Substitutions in an antibody Fv modelled against Bphy_0213

The surface covered by this antibody Fv combined two helical stretches with neighbouring strands and loops, and it mixed nonpolar side chains with charged ones and exposed backbone. It belongs to the UPF0250 protein Bphy_0213 of Paraburkholderia phymatum.

Target sequence: MSPVNESLIDFPCDFPIKVMGKSHPDFQTTIVEVIRQFDGGFDAERVEVRPSSGGNYTGLTVTVRALNREHLDDIYRALTGHPMVKVVL

Starting design: VH: QVQLVQSGAEVKKPGSSVKVSCKASGGSSGFLRISWVRQAPGQGLEYLGYIIINYDIARYNQKFKGRVTITADKSTSTAYMELSSLRSEDTAVYYCARYFYDPYTGKYKSYWGQGTMVTVSS VL: DVVMTQSPLSLPVTLGQPASISCRSSQSLLYSDGNNYLYWFQQRPGQSPRRLIYKASNRDSGVPDRFSGSGSGTDFTLKISRVEAEDVGVYYCMQEYEFPLTFGQGTKLEIK

Co-folded model of the target and the binder:
Amino acid sequence: MSPVNESLIDFPCDFPIKVMGKSHPDFQTTIVEVIRQFDGGFDAERVEVRPSSGGNYTGLTVTVRALNREHLDDIYRALTGHPMVKVVL
Amino acid sequence: QVQLVQSGAEVKKPGSSVKVSCKASGGSSGFLRISWVRQAPGQGLEYLGYIIINYDIARYNQKFKGRVTITADKSTSTAYMELSSLRSEDTAVYYCARYFYDPYTGKYKSYWGQGTMVTVSS
Amino acid sequence: DVVMTQSPLSLPVTLGQPASISCRSSQSLLYSDGNNYLYWFQQRPGQSPRRLIYKASNRDSGVPDRFSGSGSGTDFTLKISRVEAEDVGVYYCMQEYEFPLTFGQGTKLEIK
């Protein structure tokens, strides 16, 4: 469930999603593959990567093209339920 | 290597339901989005909806107002489309389709099932 | 829903000559990322459709380079630089700017 009130957003829109998980060499690639199921034209160059200071966790900001609130919520649900993902904001 | 194989043709009576299967094979990942499209005889293409198989997330064209249900069996990479309360105008070929990002070419490629003819007649 | 309108609906073409198919949408398909969410499909007689062009101008893998897409906003064109016998079929445009996805009514290309 995204935190966004639908009445405040004009869809389709770009929506940045922050995704945190334990550092893993496949973390970014795996998250991109998830996103592509929902946003088939997703531009992987738009992924911002933020390692934690201790190196144990990696943060990604992925910007998706959300077609409507239901679509955005589906993306959040998929990310939140993914075993490699600890936090989705 | 990617293939989409659909179940065989069906003849149905008005008011009944039909369930069409679409088995995906090939490819190395379980990230499958399967779209469903139909084509009435001599007519154009009409979008029904999609499912993300790995997440069992399905979305529908509202035109069908709850008559369409799209489901999946993740273990067999099979999607199903069920259309209920059938009418004669639901007579059509039903297709499943997906597209795949080819990392070698940097391009997408589409894959379509062979189609399933559903005939609704009294 | 976004309405997609194709013209012509029937297109007889001489082998080796160019062909051009127009598609117009009821609203702009140009998104803020600079892409037009417009797609072209081919359906040969007796076959399943296949996608030719994604995001207005990009060819799918395996699509011959005689096919090209152009246009922006509400007006789009599919061109075949030299029509071959295997190009006979019906061509559809489709939009993915918003859900549900919608198709044009089709353009039947025939060799005259």

All structures and outcomes described here were computed, and none was measured. Residues are numbered sequentially along each chain, and binder residues carry the label VH or VL.

In the starting model, VH lay against target Q37, F38, E70, D74 and A78 in the helices, with CDR-H3 reaching R36 and the loop at G40. VL mainly covered target P12, C13, D14 and R65. Each round altered the best design so far, called the current lead, and was compared with it.

1. VH I57R and VH R59Y were made together in CDR-H2. The isoleucine had rested on target F38 and D74, while the arginine had formed salt bridges with E70 and D74, close to the like-charged R77. The pair's predicted effect on binding was to weaken it greatly. No reliable pose emerged. Losing both a nonpolar contact and a charge pairing could explain this, although the two effects were not separated.

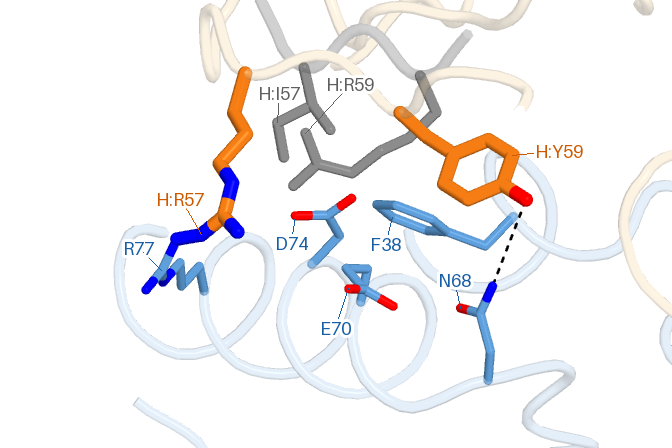
VH I57R and VH R59Y are shown with old side chains in gray and new ones in orange, beside target F38, E70, D74 and R77 in blue. Dashes in these pictures mark polar contacts in a single prediction; the text follows the consensus of the predictions, so the two can differ.

2. VH I57W replaced only the isoleucine lying against target F38 and D74. It was flagged as probably binding far more loosely than the current lead. The complex could not be modelled with confidence. Since tryptophan is also hydrophobic, its bulk was the likelier difficulty.

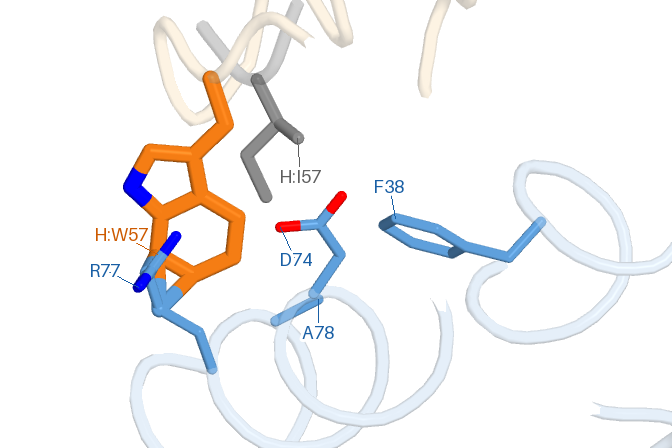
VH I57W is shown with target F38, D74, R77 and A78.

3. VH R33H changed a CDR-H1 arginine that had only grazed target Q37 and F38. Scoring suggested slightly better binding, and the variant became the current lead. The histidine merely brushed Q37, so the contacts did not explain the gain. A compact, largely neutral ring may have been easier to accommodate than a long cation.

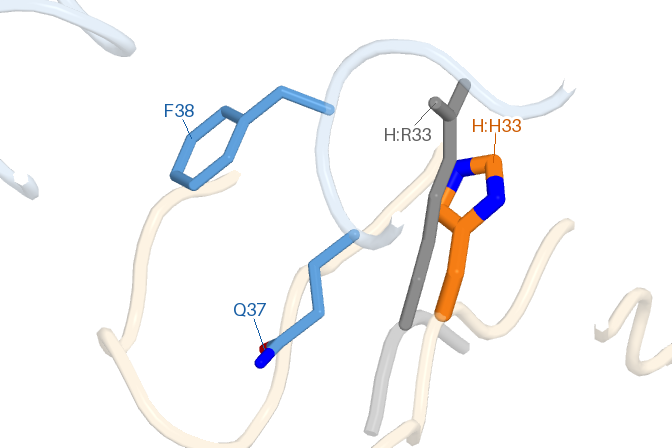
VH R33H is shown with target Q37 and F38.

4. VH H33E put an acid in place of the histidine that had skimmed target Q37. In the model, this seemed highly unfavorable to binding. The binder's placement became uncertain, perhaps because a carboxylate here would lose water without gaining a positive partner.

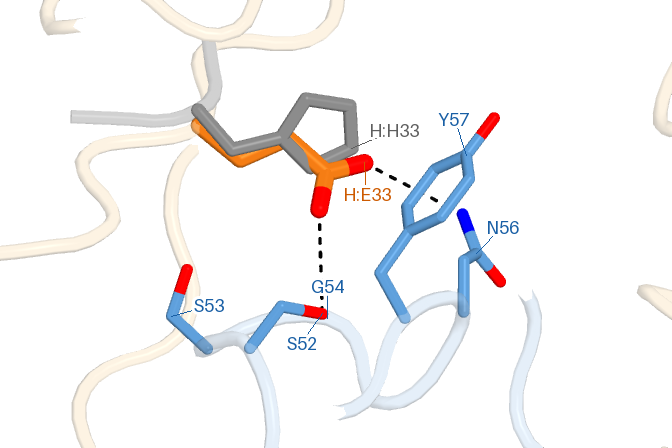
VH H33E is shown with target S52, S53, G54, N56 and Y57, with the earlier binder superimposed.

5. VH Y108G removed a CDR-H3 tyrosine that had lain on target G40 and G41 and hydrogen-bonded to the backbone of G40 and F42. The prediction left the binder holding the target less tightly. Glycine made no lasting contact, and VH Y101 also lost its contact with target R36. The ring had probably both covered the loop and steadied CDR-H3.

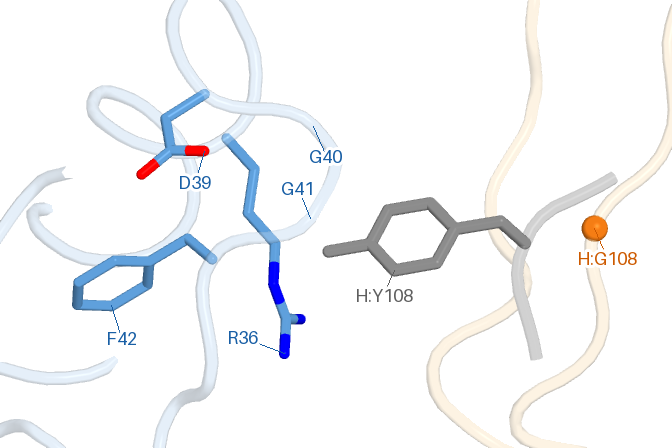
VH Y108G is shown with target R36, G40, G41 and F42.

6. VL Y31M was combined with VL K55N. The CDR-L1 tyrosine had covered target P12, C13, D14 and R65, with hydrogen bonds to the C13 and D14 backbone and the D14 side chain. The CDR-L2 lysine had scarcely reached target G41. The computed result was that binding deteriorated sharply. With no dependable pose, this round alone could not assign the loss to either substitution.

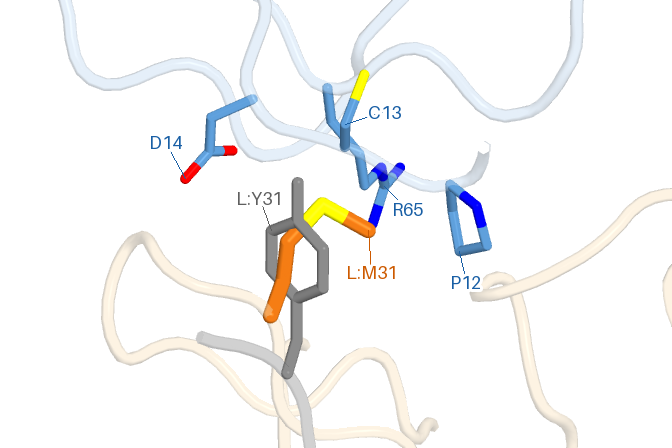
VL Y31M is shown with target P12, C13, D14 and R65.

7. VH F31Q and VL Y37D replaced aromatic residues that had leaned on target Q37 and R65, respectively. What they did to predicted binding was weaken it severely. No clear binding arrangement was found. Aspartate can pair with arginine, but it may have been too short to replace the ring against R65. Neither substitution was tested alone.

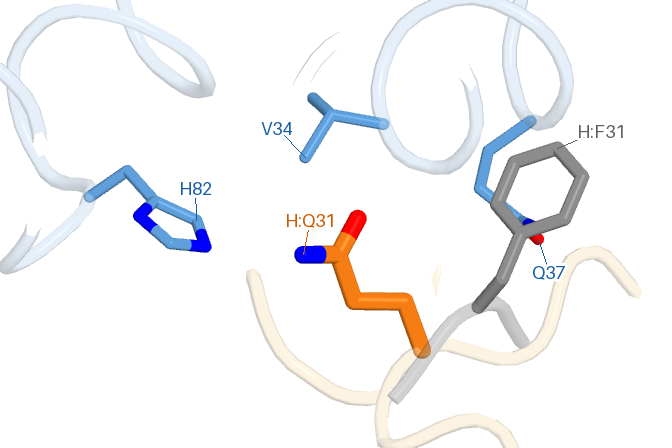
VH F31Q is shown with target V34, Q37 and H82, with the earlier binder superimposed.

8. VL Y31I exchanged the tyrosine spanning target P12, C13, D14 and R65 for a branched aliphatic residue. The calculation marked it as a looser binder than the current lead. Its pose was unresolved. Isoleucine is shorter and branches near the backbone, so it may have been unable to stretch across this patch.

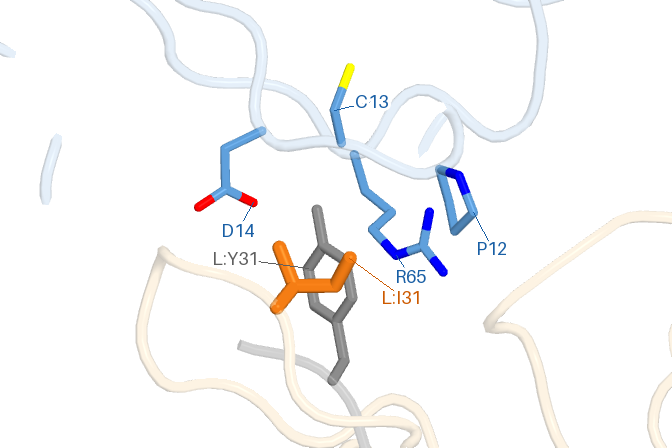
VL Y31I is shown with target P12, C13, D14 and R65.

9. VL Y31M, now alone, replaced the same tyrosine and its hydrogen bonds to target C13 and D14. Scoring suggested essentially unchanged binding, and the current lead was retained. Methionine covered the same target residues without those bonds. Elsewhere, VH N54 gained a hydrogen bond to target Q37, and VL D33 approached the like-charged target D14. Nonpolar coverage apparently mattered more than the hydroxyl. The loss in round 6 therefore pointed to VL K55N, alone or in combination.

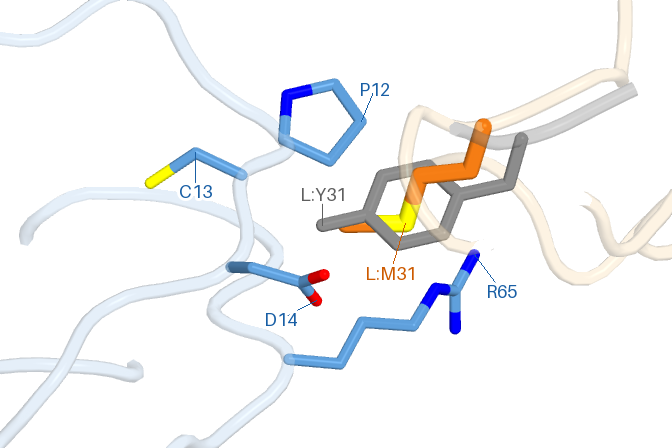
VL Y31M is drawn beside target P12, C13, D14 and R65.

10. VH F31E placed an acid where phenylalanine had touched target Q37. It seemed inconsequential for modelled binding and was not carried forward. Glutamate kept the Q37 contact, suggesting that this position did not require an aromatic ring.

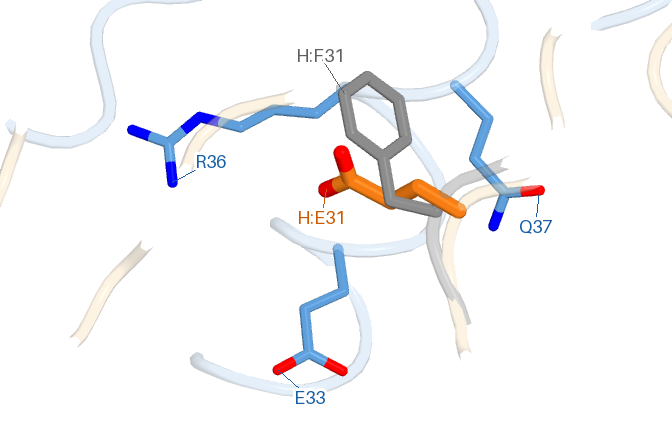
VH F31E is shown with target E33, R36 and Q37.

11. VL Y31R introduced a positive charge where tyrosine had lain across target P12, C13, D14 and R65. This was expected to leave the binder attached far less tightly. No trustworthy pose resulted. Arginine has ample reach, but repulsion from R65 or the cost of burying its charge may have outweighed any attraction to D14.

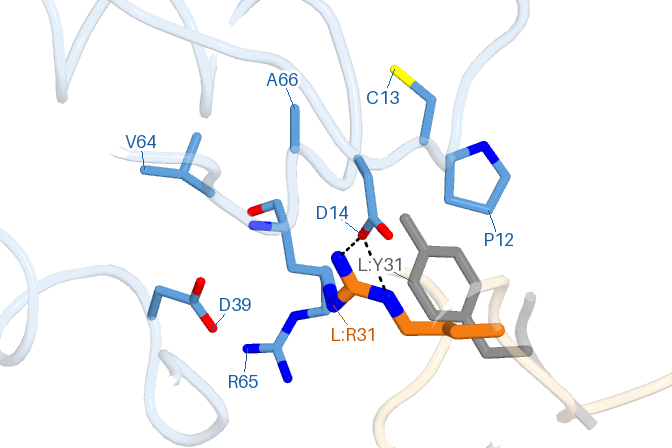
VL Y31R is shown with target P12, C13, D14, D39 and R65.

12. VH Y101Q and VH Y108A replaced tyrosines that had contacted target R36 and the G40 to F42 loop, respectively. On balance, predicted binding deteriorated. Alanine made no persistent contact, while the glutamine's backbone hydrogen-bonded to R36. VH F100 and VH P103 also settled against target R36, and the proline reached target V32. These additions apparently did not compensate for the missing rings, consistent with round 5.

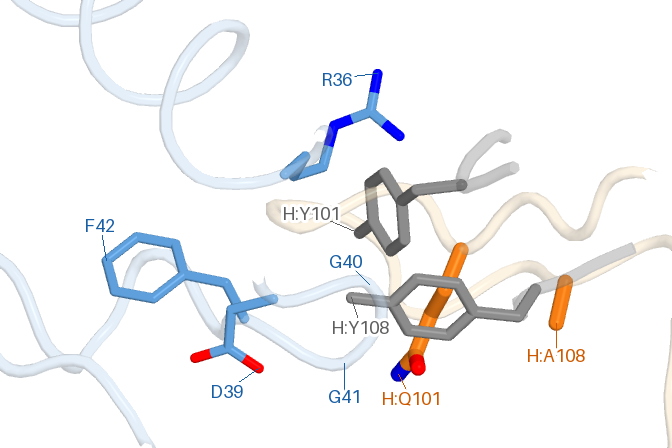
VH Y101Q and VH Y108A are shown with target R36, G40, G41 and F42.

13. VH I52H was paired with VH Y101Q. The isoleucine had sat against target Q37 and F38, and the tyrosine against R36. Their computed effect was to weaken binding greatly. The binder could not be placed reliably. A polar imidazole may have suited F38 poorly, although its contribution was not isolated.

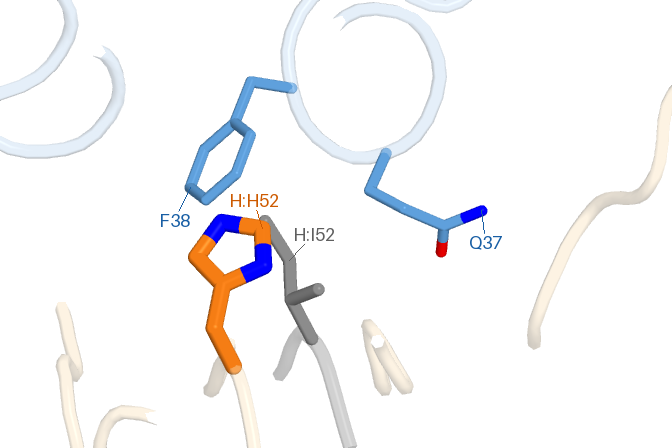
VH I52H is shown with target Q37 and F38.

14. VH R59H and VH Y101Q removed the arginine facing target E70 and D74 and the tyrosine beside target R36. The pair was flagged as probably much looser in binding than the current lead. The pose was again uncertain. Histidine, short and mostly uncharged, would be unlikely to preserve a salt bridge, but the glutamine may have shared responsibility.

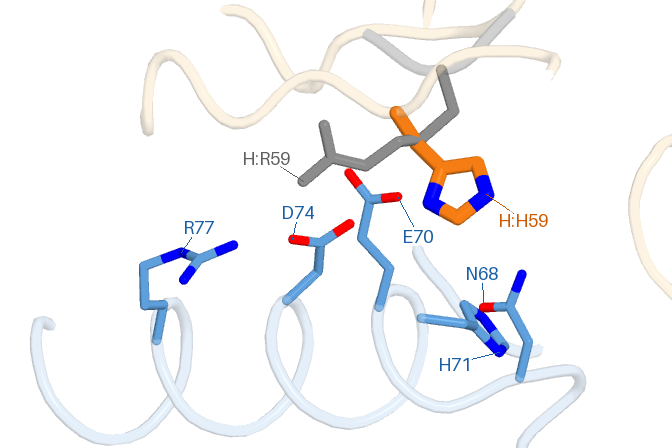
VH R59H is shown with target E70, H71, D74 and R77.

15. VH H33S shortened the residue in glancing contact with target Q37. Scoring suggested poorer binding, though with some doubt. Serine likewise hardly reached Q37, while VH I57 gained contact with target R77 and VH Y108 hydrogen-bonded to target R36. These contacts offered no clear explanation for a loss.

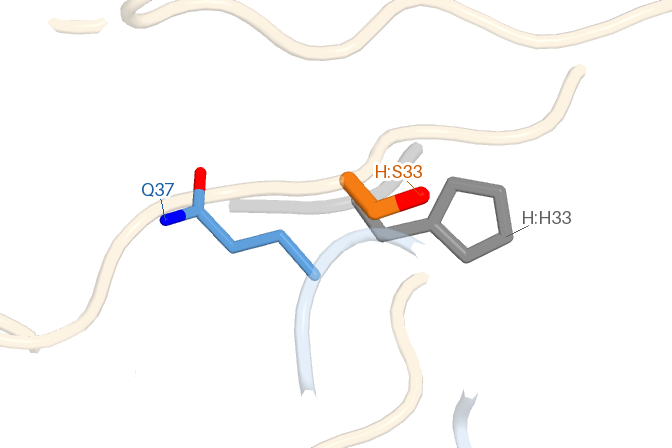
VH H33S is shown with target Q37.

16. VH F31N put a small amide in place of the phenylalanine resting on target Q37. It appeared favorable to binding in the model, and the variant became the current lead. Asparagine maintained the Q37 contact. Since the longer, charged glutamate had brought no gain, a short, neutral polar group may have been the better match for the target's glutamine.

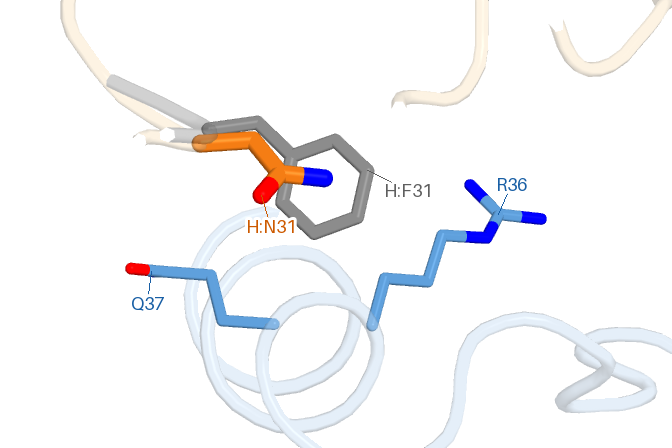
VH F31N is shown with target R36 and Q37.

17. VH Y55F was made with VL F99R. The CDR-H2 tyrosine had contacted target V34, Q37, F38 and A78, whereas the CDR-L3 phenylalanine had only brushed L67 and N68. The binder was predicted to hold the target less tightly. VH F55 retained target V34, F38 and A78, and VL R99 met target L67 and H71. VH N31 gained hydrogen bonds to target E33 and Q37. Placing a charge beside the nonpolar L67 may have cost more than these contacts returned.

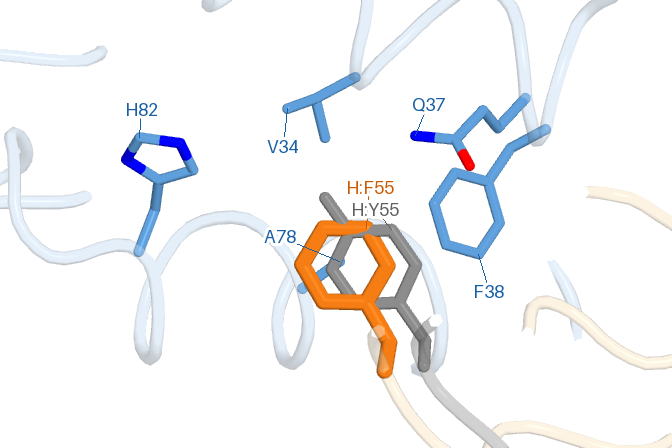
VH Y55F is shown with target V34, Q37, F38 and A78.

18. VH Y55F and VL Y31F each removed a hydroxyl. The first tyrosine had occupied the patch around target F38, and the second had hydrogen-bonded to target C13 and D14. The result was that computed binding improved, and both substitutions entered the current lead. VH F55 lay on target V34, F38 and A78, while VL F31 covered target P12, C13, D14 and R65 without hydrogen bonds. Phenylalanine may have preserved the packing at a lower cost of shedding water, though neither substitution could be credited alone. The comparison also made VL F99R the likelier liability in round 17.

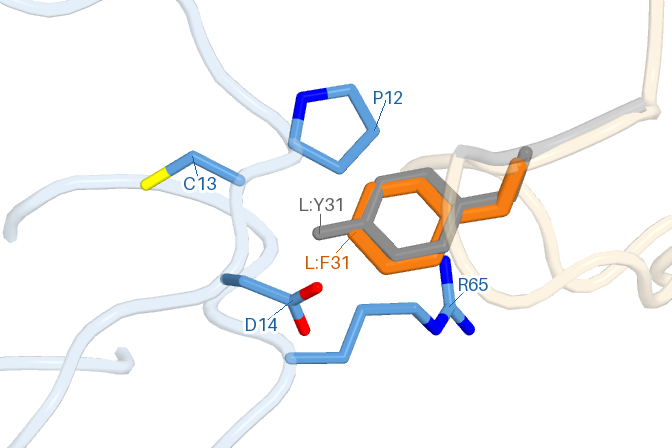
VL Y31F is shown with target P12, C13, D14 and R65.

19. VH H33N replaced a histidine that, in the current lead, hydrogen-bonded to the backbone of target Q37. Its predicted effect was to weaken binding. Asparagine kept such a bond and added packing and a bond from its own backbone to Q37, which the VH N31 backbone also engaged. The added contacts did not account for the loss, although VL D33 moving near the like-charged target D14 may have contributed.

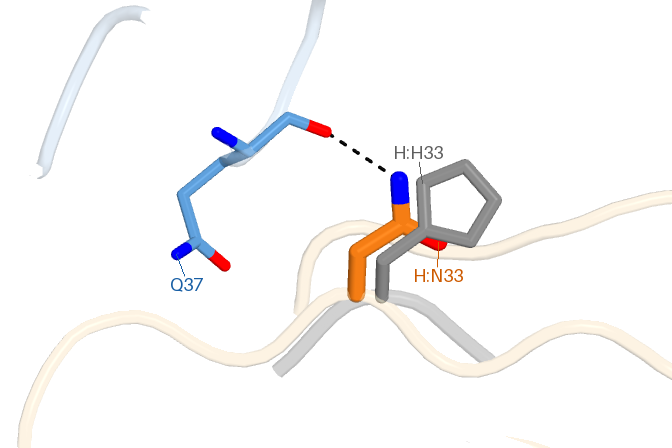
VH H33N is shown with target Q37.

The best design overall came from round 18 and carried VH F31N, VH R33H, VH Y55F and VL Y31F. Its predicted binding ranked far above that of the starting design, and its interface was modelled with moderate confidence.

Final design: VH: QVQLVQSGAEVKKPGSSVKVSCKASGGSSGNLHISWVRQAPGQGLEYLGYIIINFDIARYNQKFKGRVTITADKSTSTAYMELSSLRSEDTAVYYCARYFYDPYTGKYKSYWGQGTMVTVSS VL: DVVMTQSPLSLPVTLGQPASISCRSSQSLLFSDGNNYLYWFQQRPGQSPRRLIYKASNRDSGVPDRFSGSGSGTDFTLKISRVEAEDVGVYYCMQEYEFPLTFGQGTKLEIK

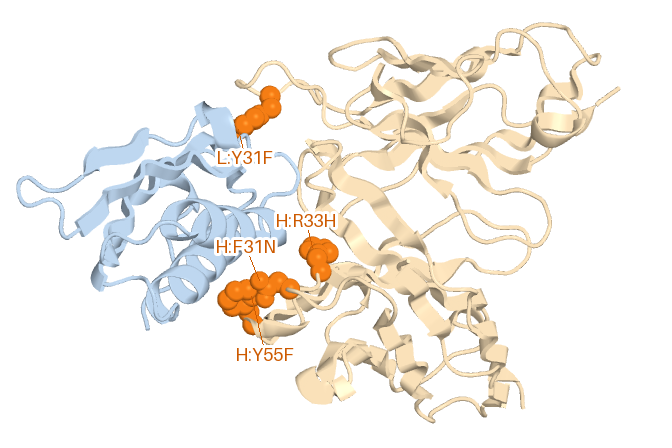
The whole final complex is shown with the target in pale blue, the binder in pale orange and the side chains that differ from the start as orange spheres.

On the target's helices, the predictions favored nonpolar side chains around F38: isoleucine at VH 52 and VH 57, and phenylalanine at VH 55. Beside them, VH R59 supplied a salt bridge to target D74. Of these positions, only VH 57 was varied alone. Near target Q37, the preferred residues were a small neutral amide at VH 31 and histidine at VH 33, while VH Y101 and VH Y108 covered target R36 and the adjoining loop.

Across target P12, C13, D14 and R65, the models favored an uncharged side chain with sufficient reach at VL 31, and its hydrogen bonds appeared dispensable. VL Y37 and the backbones of VL E96 and VL Y97 completed the hold on target R65. The predictions argued against great bulk at VH 57, an acid at VH 33, arginine or isoleucine at VL 31, and truncation of VH Y108. More tentatively, they favored keeping VL K55 and avoiding charge at VL 37 and VL 99.